Student: A tryptophan sits on a strand in this site, with a histidine and a tyrosine on the same sheet. What protein is this?

Tutor: It is the [ribosomal protein bS18]-alanine N-acetyltransferase from Calditrichota, possibly just one domain of it. The structures and outcomes we discuss are all model predictions, and experiments might show different effects on binding.

Student: Here is the target: MTLKIRRMREDDVETVAHLEREIFPDPWSADSFYHEVANTKLSYPCVLTKDSIILAYAVVWFYAGELHIGNLAVRPSRQKQGLGGRLLQHILDRFSQAEVAYLEVRKSNKPAIRLYEKFGFIPLTVRKGYYSNGEDAIVMFKKCTK

And here is the starting design, a 73-residue minibinder: SREKAERAKRRAIELAREASPEAAERVEEALNKLERGEIEILEVAKVAKEQGVIPRPKFLFALTNFAGYLEEQ

How do they meet?

Tutor: That tryptophan is the target's W61, and binder helix 4 lies across it with P57, L60 and F61. Binder helix 3 rests against the target's L42 and Y63. Each step makes swaps in the template, meaning the best design so far, and is compared with it.

Student: What does N65Q+Y69M do?

Tutor: It is predicted to be harmless, with no real gain. On helix 4, Q65 keeps the asparagine's hydrogen bonds to the target's S32 and H35 and adds bonds to E36 and the S32 backbone. M69 still lies against H35 but gives up the tyrosine's hydrogen bond and packing with D31. These effects may cancel. The template stays.

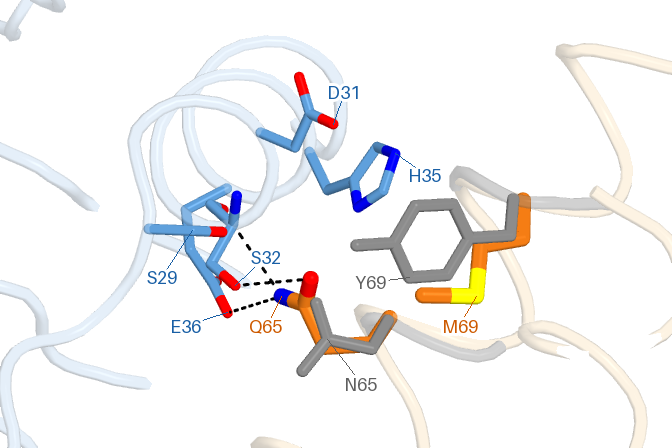
N65Q+Y69M near the target's D31, S32, H35 and E36, with old side chains gray, new ones orange and target residues blue. Only one of the repeated predictions is pictured each time, with dashes for its possible hydrogen bonds; the description keeps to bonds found in a majority of the models.

Student: What about R56L+T64K?

Tutor: That pair is predicted to bind far worse. Both sit on helix 4, where R56 only grazes the target's H68, while T64 packs against E36 and hydrogen-bonds to it. The variant has no reliable pose, so I cannot describe new contacts. A long lysine may not fit at 64, but neither swap can be blamed alone.

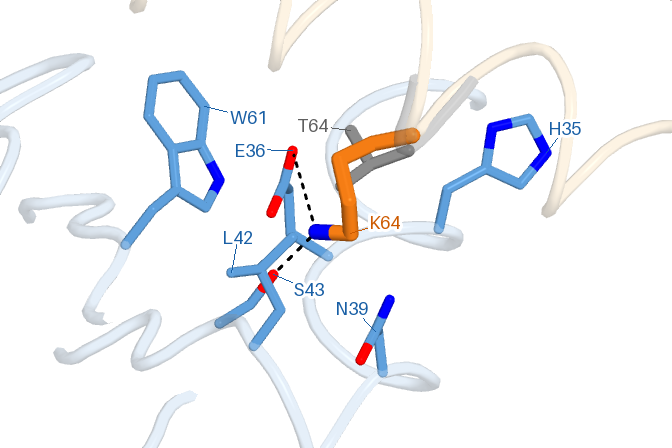
T64K among the target's H35, E36, N39, L42 and W61.

Student: And P55D?

Tutor: It comes out far ahead in the prediction. The proline, in the loop before helix 4, has no lasting contact with the target. The aspartate forms a salt bridge with the target's R127, hydrogen-bonds to Y130 and packs against both. Those gains seem to outweigh the nearby negative charge of the target's E104. This becomes the template.

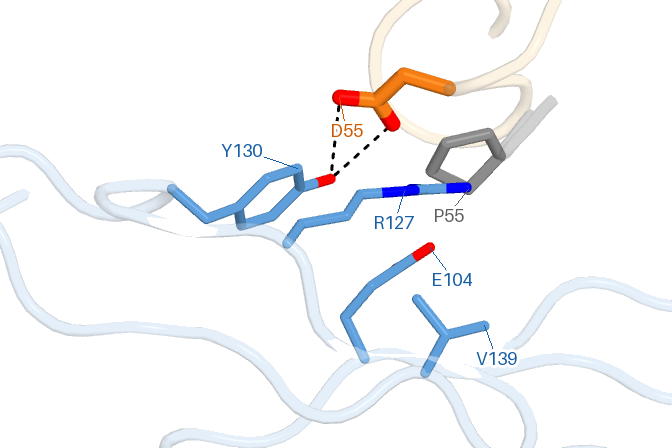
P55D beside the target's E104, R127 and Y130.

Student: How does T64Y fare?

Tutor: The calculation strongly disfavors it. In place of the threonine's hydrogen bond and packing with the target's E36, we get a binder that cannot be placed with confidence. This swap comes alone, so position 64 is responsible. I infer that an aromatic ring is too bulky there.

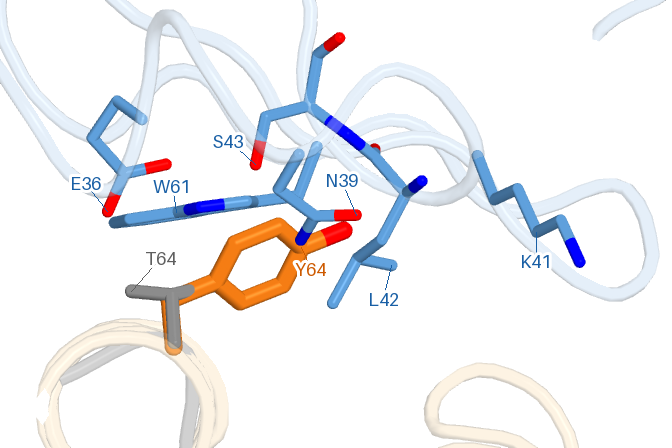
T64Y laid onto the earlier pose, near the target's E36, N39, L42 and W61.

Student: What happens with I41V?

Tutor: It ranks about the same. On helix 3, valine leans on the target's L42 just as isoleucine does, so the extra carbon appears dispensable. The template keeps I41.

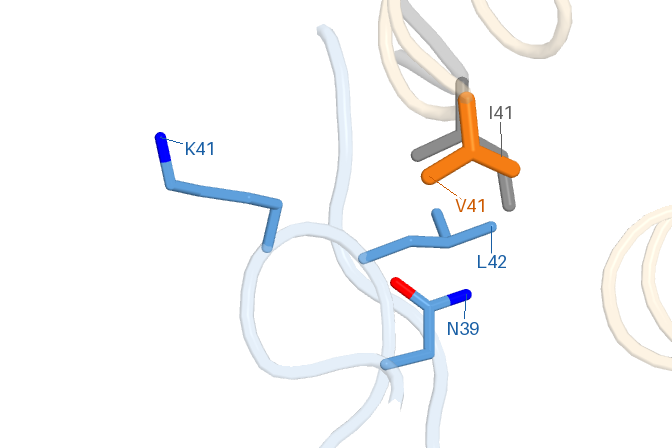
I41V next to the target's N39, K41 and L42.

Student: And K58M?

Tutor: It is predicted to be very harmful. K58, on helix 4, lies along the target's Y130 and hydrogen-bonds to its backbone. Methionine has a similar shape but no amino group to donate that bond, which may be what matters. The variant's pose is too uncertain to confirm this.

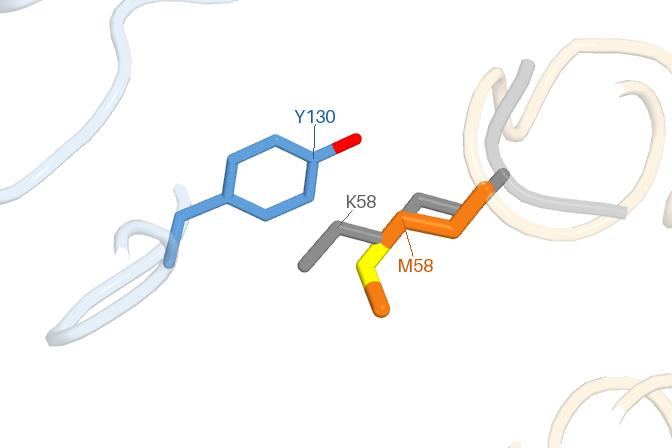
K58M laid onto the earlier pose, beside the target's Y130.

Student: What does A45G do?

Tutor: It ranks worse. The alanine's methyl group, on helix 3, rests on the target's Y63, whereas glycine hardly reaches the ring. The binder's K49 also loses its packing there. Glycine tends to loosen a helix too, which could add to the cost.

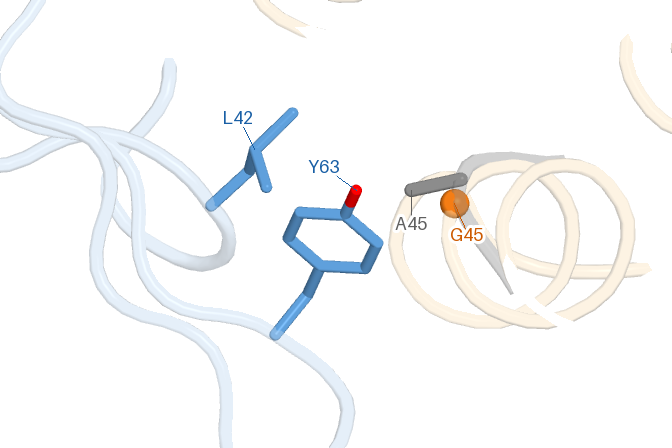
A45G facing the target's L42 and Y63.

Student: How about K49H?

Tutor: That falls behind in the prediction. From helix 3, lysine packs on the target's Y63, hydrogen-bonds to the backbone of A64 and forms a salt bridge with E66. Histidine keeps the Y63 contact, but offers E66 only a hydrogen bond and misses A64. Being shorter and mostly uncharged, it probably suits this acidic spot less well.

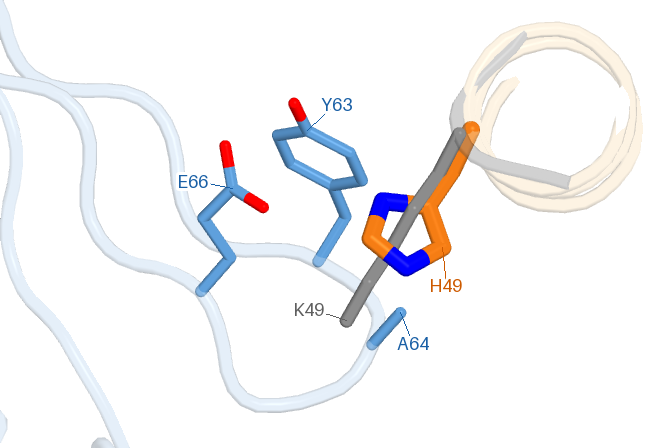
K49H with the target's Y63, A64 and E66.

Student: What is the result of D55Y?

Tutor: Predicted binding is far worse. Tyrosine packs against the target's R127 and V139, but the salt bridge to R127 and the hydrogen bond to Y130 disappear. So does a backbone hydrogen bond between the binder's I54 and R127. With proline and tyrosine both far behind aspartate, this loop position seems to need the charge pairing more than bulk.

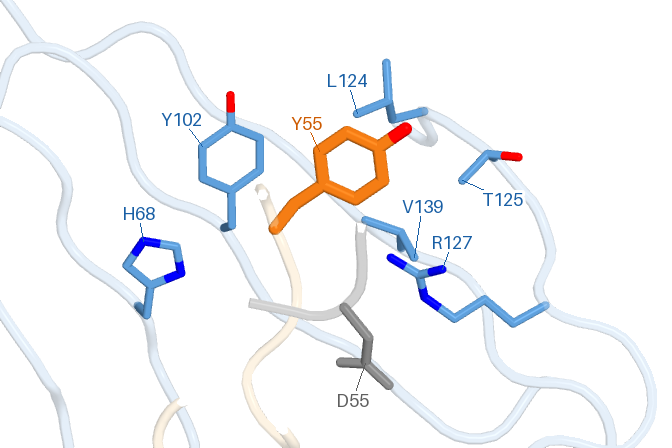
D55Y, with the old binder laid onto the new pose, near the target's Y102, R127 and V139.

Student: And T64V?

Tutor: The calculation favors it. Valine has threonine's branched shape, with a methyl replacing the hydroxyl. It gives up the hydrogen bond to the target's E36 but packs against both E36 and H35. A compact fit apparently counts for more here than that bond. V64 joins D55 in the template.

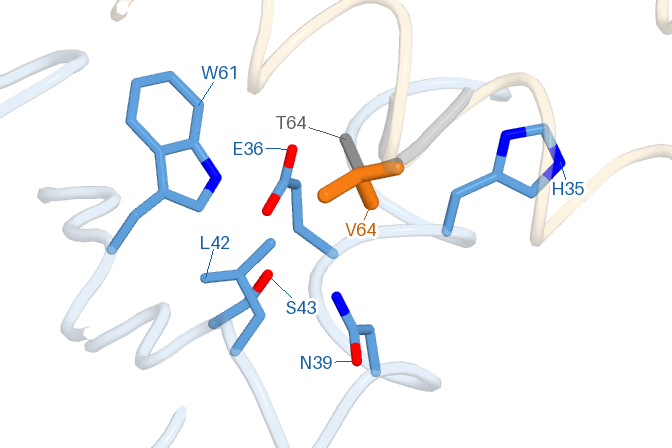
T64V among the target's H35, E36, L42 and W61.

Student: What about P57S+F61R?

Tutor: Together they are predicted to bind better. Near the start of helix 4, proline packs against the target's H68 and E104. Serine keeps the H68 contact and hydrogen-bonds to E104, which proline cannot do. Arginine lies against the target's W28 and W61 as phenylalanine does, though it no longer touches S32. Its long chain and flat, charged tip generally suit tryptophan rings. I cannot divide the credit, and both swaps enter the template.

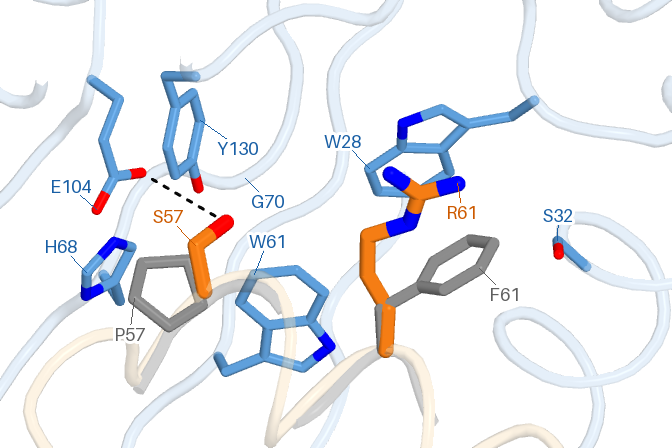
P57S+F61R with the target's W28, S32, W61, H68 and E104.

Student: How does A45S+L60D do?

Tutor: It ranks far worse. S45 still touches the target's Y63, and D60, on helix 4, still touches W61 and Y63. Meanwhile the binder's K49 loses its packing on Y63, and S57 its packing on H68. Burying a carboxylate against aromatic rings in place of leucine is likely to be costly, though the serine may contribute too.

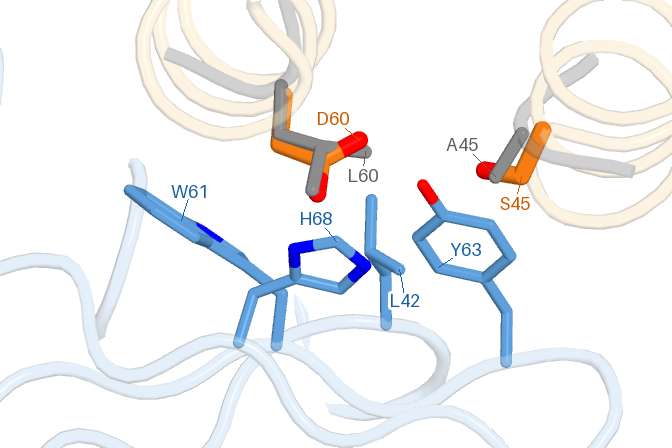
A45S+L60D against the target's L42, W61, Y63 and H68.

Student: And A45E+Y69F?

Tutor: This pair is disfavored by the calculation. E45 keeps alanine's contact with the target's Y63, but the binder's L60 loses that ring, K49 loses its bond to the A64 backbone, and R56 loses a salt bridge it makes with E66 in the template. F69 still packs on the target's D31 and H35, but has no hydroxyl to bond with D31. Crowding by the glutamate, the missing hydroxyl or both could be responsible.

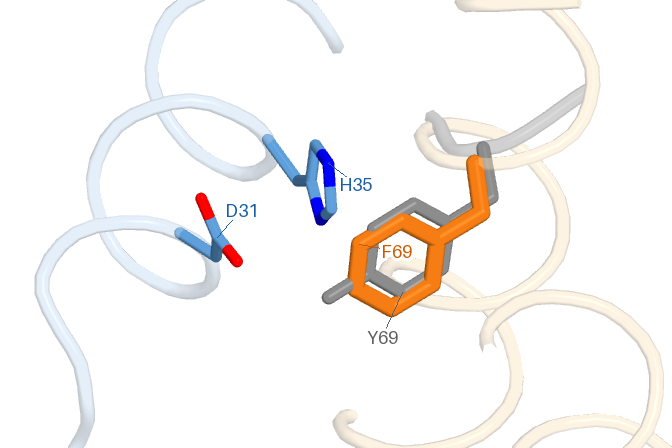
Y69F beside the target's D31 and H35.

Student: What comes of R61L+E72R?

Tutor: The prediction is essentially level. Leucine takes over arginine's packing on the target's W28 and W61. In the binder's tail, R72 keeps the glutamate's hydrogen bond to the target's H35 and adds a salt bridge to D31. That bridge might be too exposed to add much, or it might offset a loss at 61. The template is unchanged.

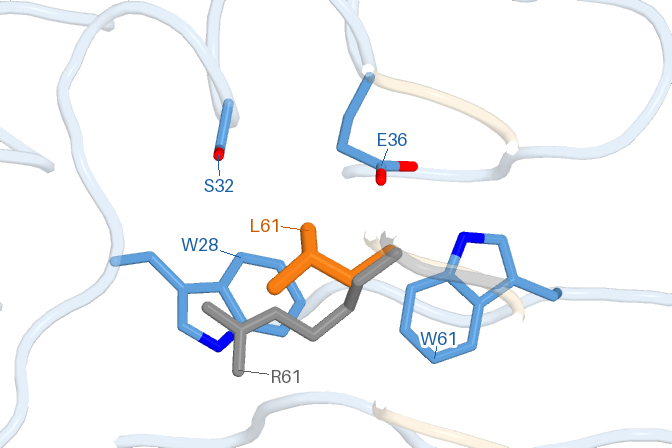
R61L near the target's W28, S32, E36 and W61.

Student: What about V64I?

Tutor: It is predicted to be neither helpful nor harmful. Isoleucine keeps valine's packing on the target's H35 and E36 and also reaches L42 and W61. There seems to be room for another carbon on a branched side chain, though the contacts don't explain why it brings no gain. V64 stays.

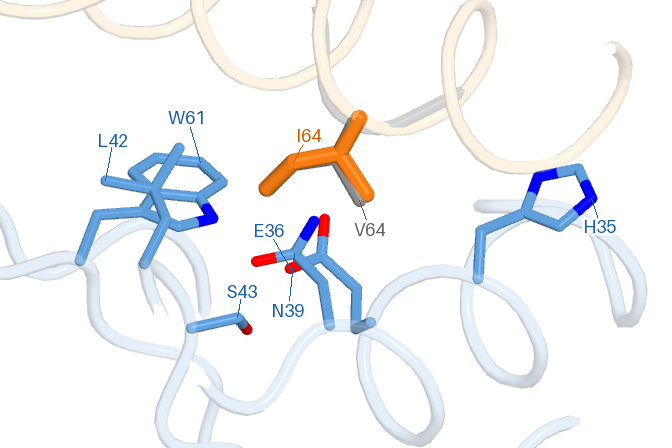
V64I among the target's H35, E36, L42 and W61.

Student: And R56K?

Tutor: It comes out even in the prediction. Lysine preserves arginine's salt bridge with the target's E66 and also packs against that residue. Either positive side chain appears to serve, and the template keeps R56.

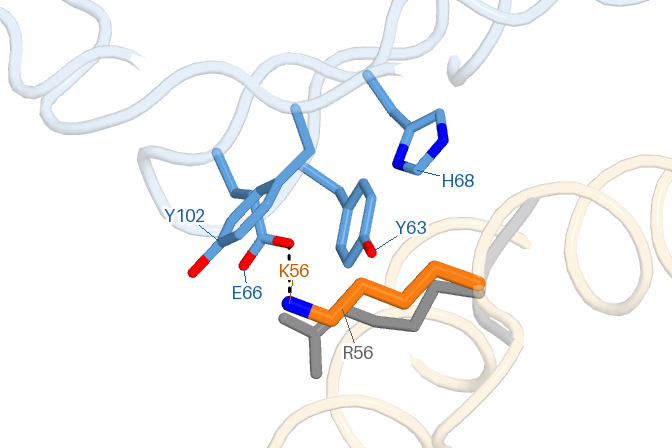
R56K near the target's Y63, E66 and H68.

Student: Which design is best overall?

Tutor: The one carrying P55D+P57S+F61R+T64V. It ranks far better than the start, and its predicted interface is confident.

Its sequence is: SREKAERAKRRAIELAREASPEAAERVEEALNKLERGEIEILEVAKVAKEQGVIDRSKFLRALVNFAGYLEEQ

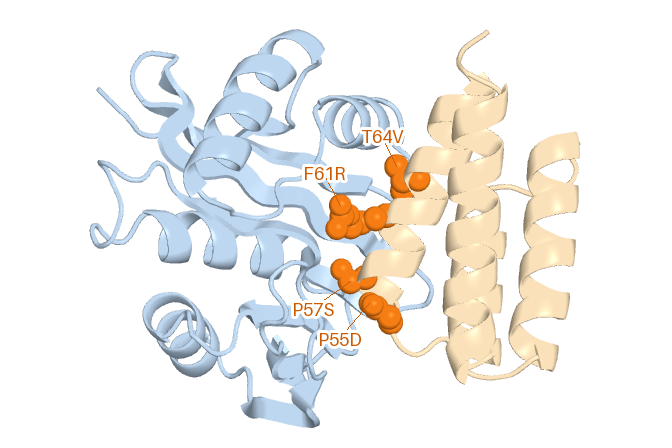
The whole final complex, with the target pale blue, the binder pale orange and the side chains that differ from the start as orange spheres.

Student: So what does this target want from a binder?

Tutor: The predictions favor an aspartate at binder position 55, pairing with the target's R127 and Y130, and a lysine at 58 bonding to the Y130 backbone. They favor lysine at 49 and accept either lysine or arginine at 56, both facing the target's E66. Alanine at 45 suits the target's Y63, and a compact, branched, nonpolar side chain at 64, valine or isoleucine, suits H35 and E36.

With less certainty, because the evidence comes from paired swaps, they favor leucine at 60 on the target's W61 and Y63, and serine at 57 bonding to E104, together with arginine at 61 on the tryptophans. Positions 41, 65 and 72 appear more forgiving.

They argue against tyrosine at 55 or 64, methionine at 58, histidine at 49 and glycine at 45. Lysine at 64 and acids at 45 or 60 are also suspect, though each appears only alongside another swap.